# Reading a nanobody interface on an AraC-type protein

The target is an AraC-type DNA-binding protein from Pedobacter, possibly a single domain of it, and the binder is a 125-residue nanobody.

Target sequence: MKTEELWFKKPRLNQAGKADLENFMQENFRLNLEVKELALLTGRSLATFKRDFEKTFRTSPKRWIQQRRLEEAFIMIKEQGKRPSEVYDELGFESFSHFSFSFKQYFGTNPSNIQSSRFIPVMLNQNK

Starting nanobody: QVQLQESGGGTVQPGGSLKLSCSAAPEISGSINAMGWFRQAPGQEREFVAGIIWFSGLAYYADSVKGRFTISRDNAMNAVYLQMNSVKAEDTAVYYCAAGLRLVAGLREEDYDYWGQGTQVTVSS

Predicted complex (target, then binder):
Amino acid sequence: MKTEELWFKKPRLNQAGKADLENFMQENFRLNLEVKELALLTGRSLATFKRDFEKTFRTSPKRWIQQRRLEEAFIMIKEQGKRPSEVYDELGFESFSHFSFSFKQYFGTNPSNIQSSRFIPVMLNQNK
Amino acid sequence: QVQLQESGGGTVQPGGSLKLSCSAAPEISGSINAMGWFRQAPGQEREFVAGIIWFSGLAYYADSVKGRFTISRDNAMNAVYLQMNSVKAEDTAVYYCAAGLRLVAGLREEDYDYWGQGTQVTVSS
């Protein structure tokens, strides 16, 4: 991945030279960056980043990013009416196959099925 | 063994406010993908109140509480809160915190894997 093609919002650093992880990650989860690159951008060593991330989010950076992208995909497909083929690339998934598999593992159904009535129950409060 | 711990229940006047809290035990905190609140009034089935998708923070509400209740979460504490405003007599119920390992159908009891013991909320003048 070419870093100069990526636009990210520069984080505000605290007195120790560290960025707020929640804000940084919510603004940058779509970018295809290695975990060590994320650490550097937040003013942290890789080891410190992983430790601070686990304290903040109670999960690993890779799991957090994947789950956050899948949740965003769900919102885009279910709430915004977008097609799965339109969203996976925008969210940083490398292939539709991997996106679709991961989506099913997380939500229990294929992305193409959440717009149909067969998947409705988990998000019914918006329709009812 | 307690996996979810609720607090904040009590008696409140109609039109008043109350805040419920729920925290997840450390042994399940890394596995949670959703948390929510259900309630059960005497003689009624347990019903969905509000839920939150963990990573995005996207909140969902039953129609009966929209605009009056707000759910929020704290990542570091693995906690969820229910701010109850403009409460009505029909809000009287035992409120249960629930946590799910996957978000398939967050409006039904079967969608959740862990449950708290419940906390009583009573709306009375």
């Amino acid at each position: 991945m070419k870093t100069e093609e990526l636009w990210f919002k520069k984080p505000r650093l605290n007195q120790a030279g560290k960025a707020d992880l929640e804000n940084f990650m919510q603004e940058n989860f779509r970018l295809n960056l290695e975990v060590k690159e994320l650490a550097l951008l937040t003013g942290r060593s890789l080891a410190t980043f992983k430790r601070d991330f686990e304290k903040t989010f109670r999960t690993s950076p890779k799991r957090w990013i994947q789950q956050r992208r899948l949740e965003e995909a769900f919102i885009m497909i279910k709430e915004q009416g977008k097609r799965p083929s339109e969203v996976y690339d925008e969210l940083g998934f490398e292939s539709f196959s991997h996106f679709s598999f991961s989506f099913k593992q997380y939500f229990g159904t294929n992305p193409s099925n959440i717009q149909s009535s067969r998947f409705i129950p988990v998000m019914l409060n918006q329709n009812k | 063994q307690v996996q979810l711990q609720e607090s904040g229940g009590g008696t409140v006047q109609p039109g008043g406010s109350l805040k419920l809290s729920c925290s997840a035990a450390p042994e399940i905190s890394g596995s949670i993908n959703a948390m929510g609140w259900f309630r059960q009034a005497p003689g009624q089935e347990r019903e969905f109140v509000a839920g939150i998708i963990w990573f995005s923070g996207l909140a969902y509400y039953a129609d009966s509480v929209k605009g009056r209740f707000t759910i929020s979460r704290d990542n570091a504490m693995n906690a969820v809160y229910l701010q109850m405003n403009s409460v009505k007599a029909e809000d009287t119920a035992v409120y249960y915190c629930a946590a799910g390992l996957r978000l398939v159908a967050g409006l039904r009891e079967e969608d959740y894997d862990y449950w708290g013991q419940g906390t009583q909320v009573t709306v009375s003048s």

Numbering runs sequentially along each chain and follows no antibody scheme. In the starting model, CDR2 lies against the target's helical stretch from W64 to I75, while CDR3 reaches target F107 and V122 in the C-terminal tail. All structures and binding effects here are computed rather than measured, and they may be mistaken.

Each mutant is built on the running best and compared with it.

## F55Q+A105I

Binder F55, in CDR2, rests against target W64, Q67, R68 and E71, and its backbone hydrogen-bonds to Q26 and E71. Binder A105, in CDR3, touches target V122. Together, the swaps are predicted to weaken binding. The mutant has no reliable placement on the target. Losing the broad aromatic ring could be responsible, but so could crowding from isoleucine.

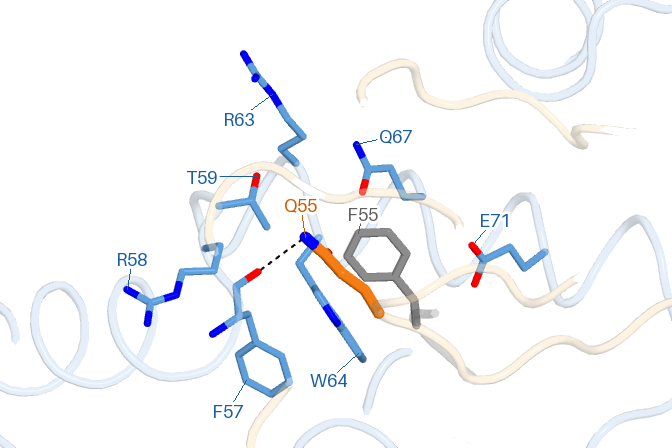
F55Q near target W64, Q67 and E71, with the old side chain gray, the new one orange and target residues blue. Each close-up shows one of several predicted models, with close polar atoms joined by dashes; only those that persist from model to model count as bonds in the text.

## Y60R

Binder Y60, in CDR2, leans on target M123. With arginine in place, the binder is predicted to underperform the running best. No dependable pose emerges. Methionine pairs well with aromatic rings, and a flexible, charged side chain is probably a poor substitute.

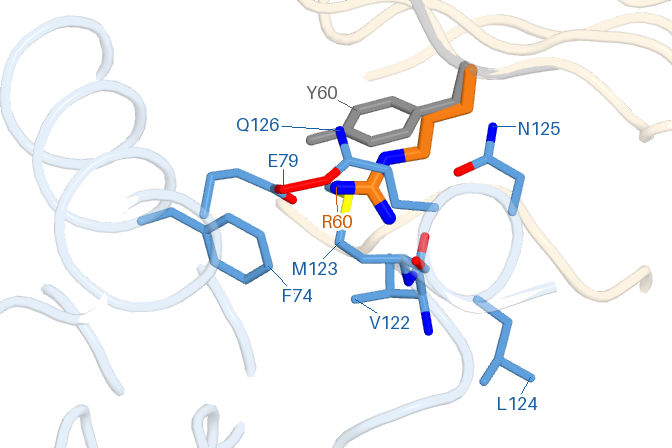
Y60R laid onto the earlier pose, near target V122, M123 and L124.

## L58F+V104I

Binder L58, in CDR2, contacts target I75, and binder V104, in CDR3, contacts target F107. The modelled grip of this mutant loosens, and its position becomes uncertain. Both swaps add hydrophobic bulk, so fit may be the trouble, though I cannot say at which position.

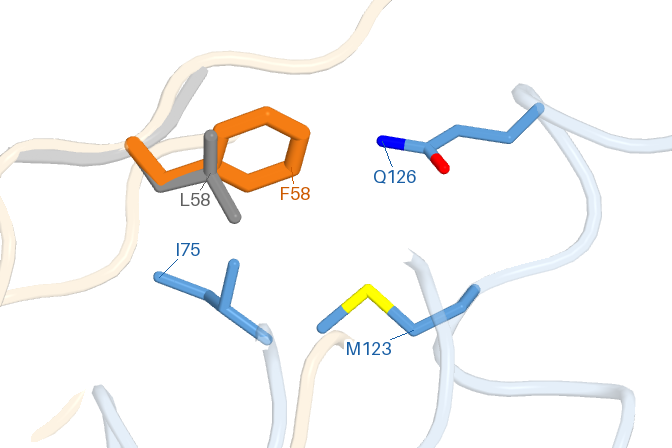
L58F laid onto the earlier pose, near target I75, M123 and Q126.

## S29D+Y60R

Binder S29, in CDR1, only grazes target R58, while binder Y60 lies against target M123. This pair of swaps weakens predicted binding and leaves no trustworthy pose. Aspartate could in principle pair with R58, but any benefit is too small to offset Y60R, which is already unfavorable alone.

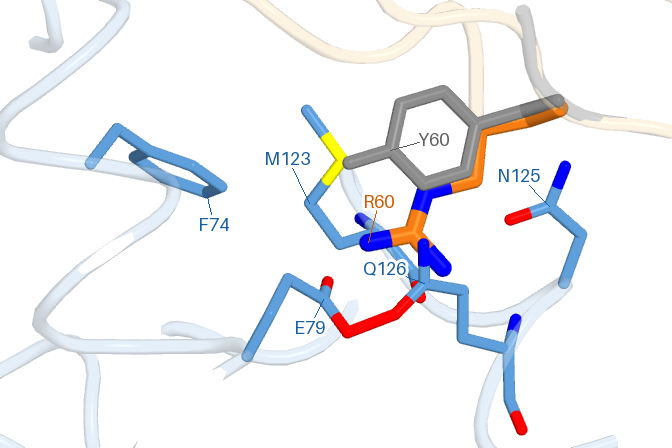
Y60R from the double mutant, laid onto the earlier pose near target F74, E79 and M123.

## L107R

Binder L107, in CDR3, makes a nonpolar contact with target V122. Carrying arginine here, the binder is expected to fall behind the running best. The model cannot place it with confidence, plausibly because valine offers nothing to a charged group.

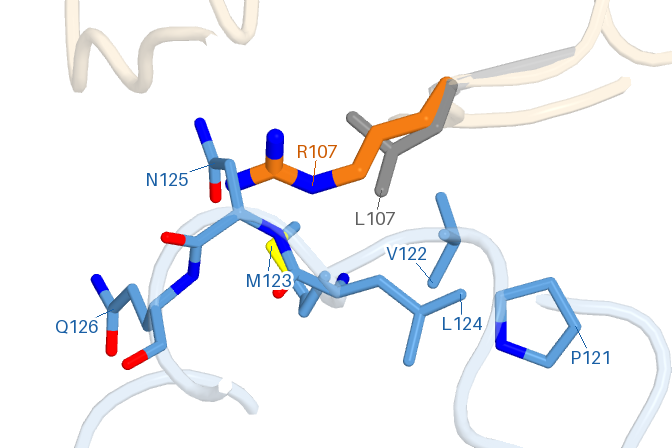
L107R laid onto the earlier pose, near target P121, V122 and M123.

## Y60D+G106N

Binder Y60 meets target M123, and binder G106, in CDR3, brushes target P121 and V122. The mutant's computed hold on the target slackens, with no settled pose. Aspartate removes the ring at 60 and asparagine restricts a flexible glycine backbone, and either could be costly.

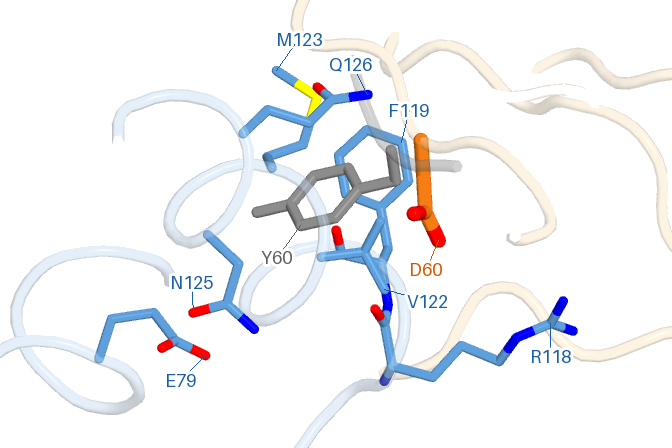
Y60D near target F119, V122 and M123.

## L107S

The swap at binder L107, the partner of target V122, is now to a small polar residue. It is predicted to weaken binding, and the pose is unresolved. Since arginine and serine both fare poorly, the likely common cause is loss of leucine's hydrophobic contact.

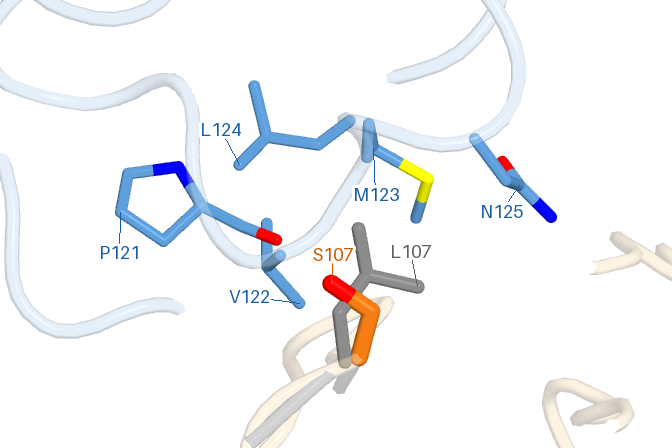
L107S laid onto the earlier pose, near target P121, V122 and M123.

## Y60N

Binder Y60 gives up its ring beside target M123 for a neutral amide. With Y60N, the binder again ranks below the running best in the predictions, and its placement is doubtful. Positive, negative and neutral replacements have all appeared in poorer mutants, which suggests that the ring matters more than charge.

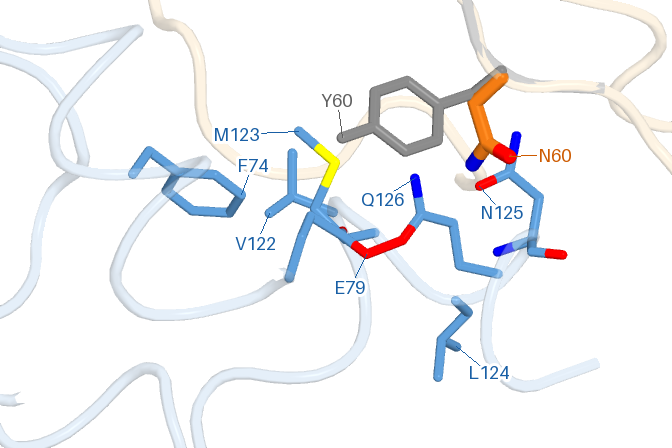
Y60N laid onto the earlier pose, near target F74, V122 and M123.

## R102H+G106E

Both positions lie in CDR3. Binder R102 skims target Y106, F107 and G108, and binder G106 skims target P121 and V122. The predicted grip tightens, and this mutant becomes the running best.

Binder H102 hydrogen-bonds to the backbone of target Q105 and sits against F107, whereas binder E106 only brushes target L124. The pose also shifts. Binder G30 and N33 gain hydrogen bonds to target R63 and Q67 respectively, and binder L103 reaches target F74. In exchange, binder N33 leaves target Y106, binder F55 leaves target R68, and binder N75 loses its bond to target E22. Histidine's compact, hydrogen-bonding ring is a tempting explanation, but the swaps arrive together.

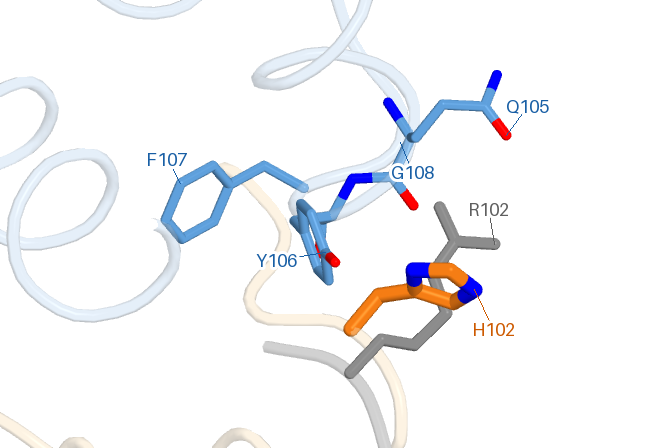
R102H near target Q105, Y106, F107 and G108.

## F55Q

In the new pose, binder F55 covers target T59, W64, Q67 and E71, still with backbone bonds to Q26 and E71. This CDR2 swap, now on its own, is predicted to weaken binding greatly. No credible pose remains. Glutamine can offer the same backbone groups, so the loss most likely comes from its smaller, polar side chain failing to cover this surface.

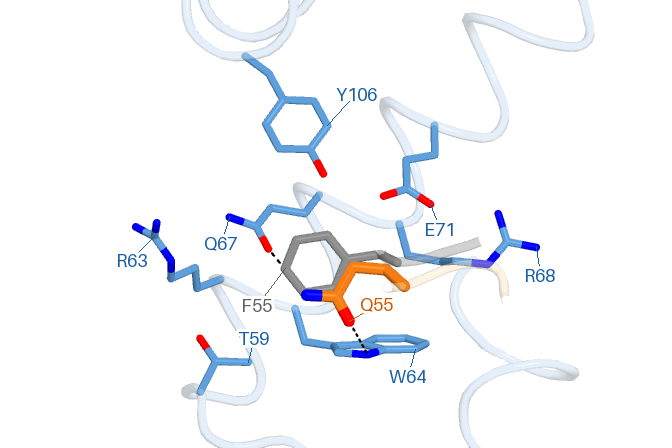
F55Q near target T59, W64, Q67 and E71.

## L103S+L107R

In CDR3, binder L103 contacts target F74 and F107, while binder L107 no longer has a steady partner. With both swaps in place, the binder is predicted to fall far short of the running best, and it cannot be positioned reliably. Serine gives up a hydrophobic contact, but L107R was already unfavorable in the starting design, so the blame cannot be assigned.

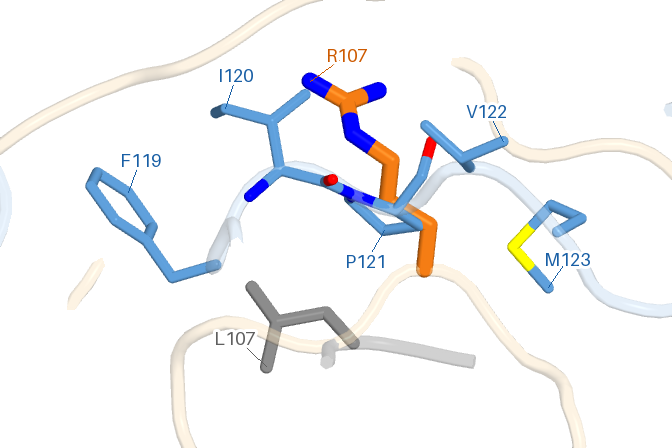
L107R laid onto the earlier pose, near target F119, P121 and V122.

## I53M+L58Y

In CDR2, binder I53 touches target E71 and binder L58 touches target I75. The mutant's modelled hold strengthens, and both swaps are carried forward.

Binder M53 keeps target E71 and extends to F74. Binder Y58 keeps target I75, reaches E79 and hydrogen-bonds to it. As the pose shifts, binder N33 trades its bond to target Q67 for contact with Y106, binder F55 regains target R68, binder S56 settles against target E71, and binder L103 leaves target F74.

Flexible methionine may suit the reach to an aromatic ring, and tyrosine brings a hydroxyl that the earlier phenylalanine at 58 lacked. That comparison is only suggestive, since the accompanying swaps and backgrounds differ.

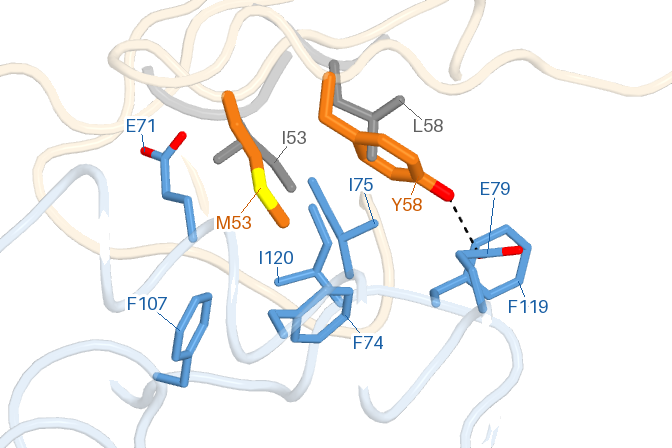
L58Y and I53M near target E71, F74, I75 and E79.

## L103P

Binder L103 now rests on target F107. Proline at this CDR3 position leaves predicted binding about where it was, so leucine stays. The pose moves and P103 contacts target Y106 instead, perhaps exchanging one aromatic partner for a comparable one.

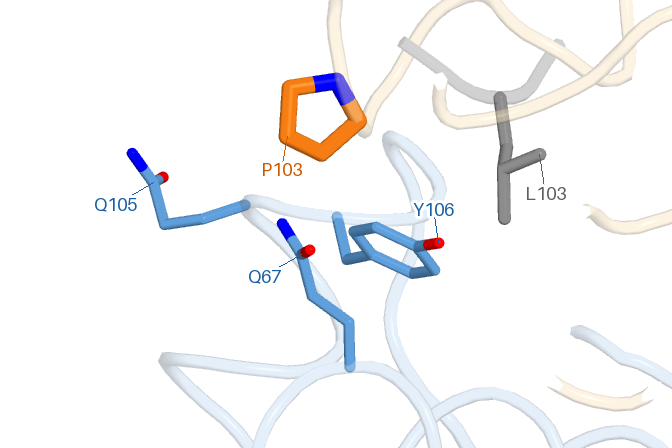
L103P near target Q67, Q105 and Y106, with the old binder laid onto the new pose.

## D113N

Binder D113, in CDR3, has no persistent contact with the target. With asparagine there, the binder roughly matches the running best in the predictions, and the swap is not kept. In a shifted pose, N113 hydrogen-bonds to the backbone of target L124. A bond to the tail may be worth little if water can satisfy the same groups.

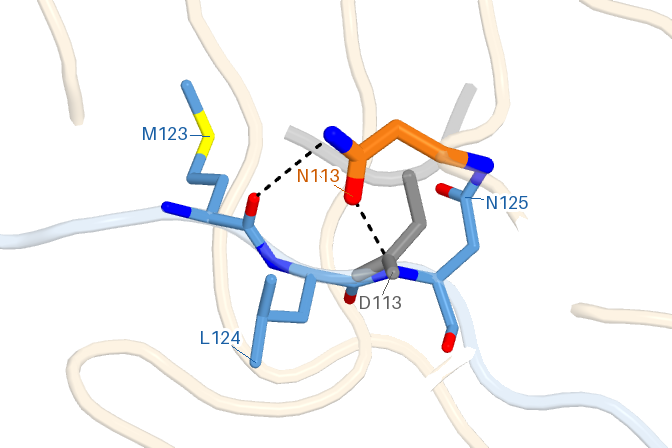
D113N near target M123, L124 and N125.

## G30Q+F55P

The backbone of binder G30, in CDR1, hydrogen-bonds to target R63. Binder F55 spans target W64, Q67, R68 and E71 and makes its backbone bonds to Q26 and E71. The computed grip of this mutant loosens.

The pose shifts, and binder Q30 lies against target R58 without the R63 bond. Binder P55 keeps target Q26, W64 and R68 and still touches E71, but loses Q67 and the hydrogen bond to E71, as expected of a residue with no backbone NH. Binder N75 regains its bond to target E22, evidently without compensating. Either swap could account for the decline.

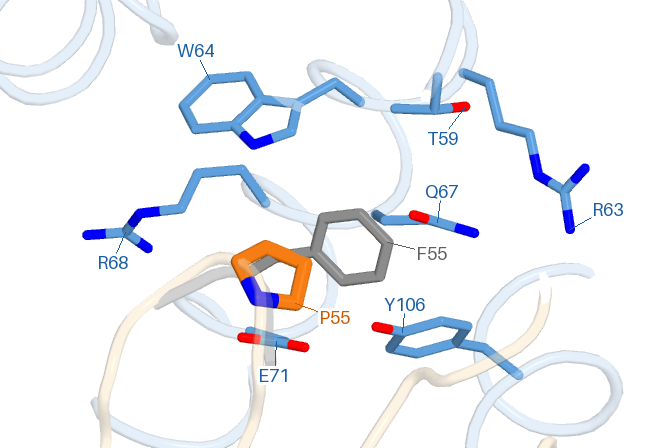
F55P near target W64, Q67, R68 and E71.

## F55R+L103G

Binder F55 occupies the patch around target W64, and binder L103 meets target F107. These swaps in CDR2 and CDR3 leave predicted binding essentially unchanged, and the running best stands.

Binder R55 retains the backbone bonds to target Q26 and E71, lies along W64, Q67 and R68, and hydrogen-bonds to Q67. Binder G103 forms a backbone-to-backbone bond with target Y106. With the shift in pose, binder N75 gains its bond to target E22 and binder A76 loses its bond to target R58. Arginine's long chain and flat tip may cover the patch as glutamine could not, although G103 might be masking a cost.

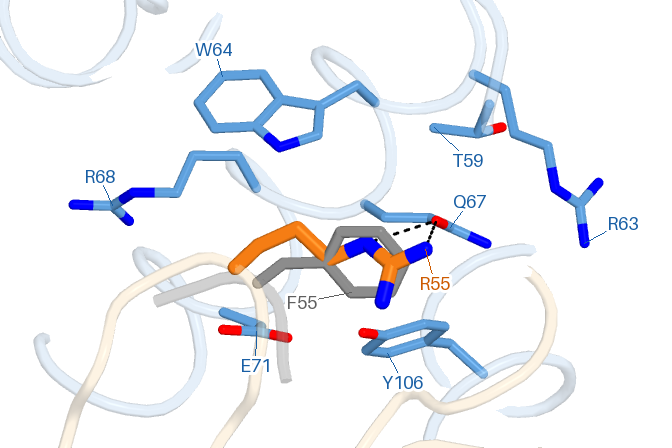
F55R near target W64, Q67, R68 and E71.

## E106G

Binder E106 makes only glancing contact with target F119 and I120, and this swap restores the original glycine. With it, the binder is predicted to outperform the running best, and takes its place.

Binder G106 has no steady target contact, but nearby V104 now lies against target Y106 and forms a backbone-to-backbone bond with it. Glycine probably lets CDR3 relax into that position. The result also suggests that R102H was the useful half of the earlier pair.

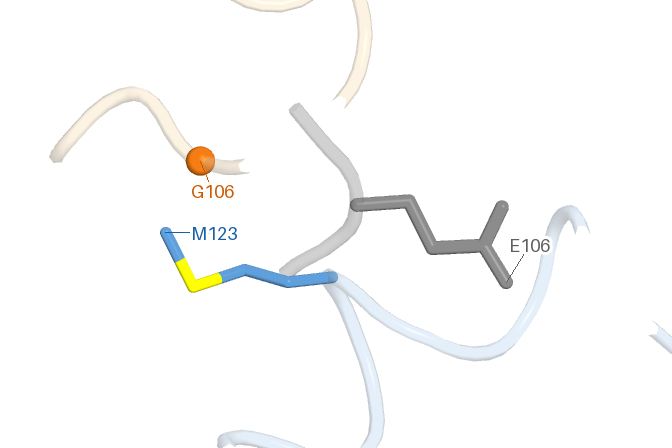
E106G near target M123, with the old binder laid onto the new pose.

## The design as a whole

The overall best is I53M+L58Y+R102H. It is predicted to bind far better than the starting nanobody, and its interface is modelled with confidence.

Final sequence: QVQLQESGGGTVQPGGSLKLSCSAAPEISGSINAMGWFRQAPGQEREFVAGIMWFSGYAYYADSVKGRFTISRDNAMNAVYLQMNSVKAEDTAVYYCAAGLHLVAGLREEDYDYWGQGTQVTVSS

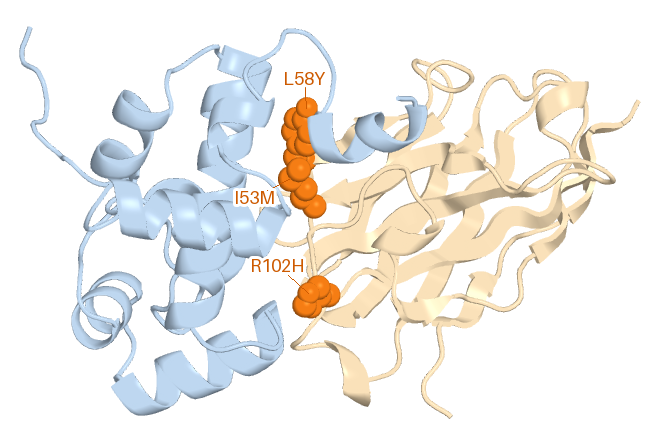
The final complex, with the target pale blue, the binder pale orange and side chains that differ from the start as orange spheres.

## What this target wants

The predictions favor a binder anchored through CDR2. Position 55 needs a large side chain across target W64, Q67 and R68, with a backbone able to bond to Q26 and E71. Phenylalanine serves, and arginine is tolerated alongside L103G. Binder S56 adds hydrogen bonds to target E71. Methionine at 53 and tyrosine at 58, favored as a pair, cover target F74, I75 and F107 and supply a hydrogen bond to E79. Position 60 is best left as tyrosine, which ends up against target F119.

In CDR3, the models favor glycine at 106, with V104 against target Y106 and F107, and leucine retained at 107. Histidine at 102 accompanies the improvement, although it is not among the final contacts, while position 103 tolerates some change. At the rim, binder G30 and N33 bond to target R63, and framework residue A76 bonds to target T56 and R58.

The predictions argue against glutamine at 55, the polar or charged replacements tried at 60 and 107, and glutamate at 106. Proline at 55 is also suspect, though it was never tried alone.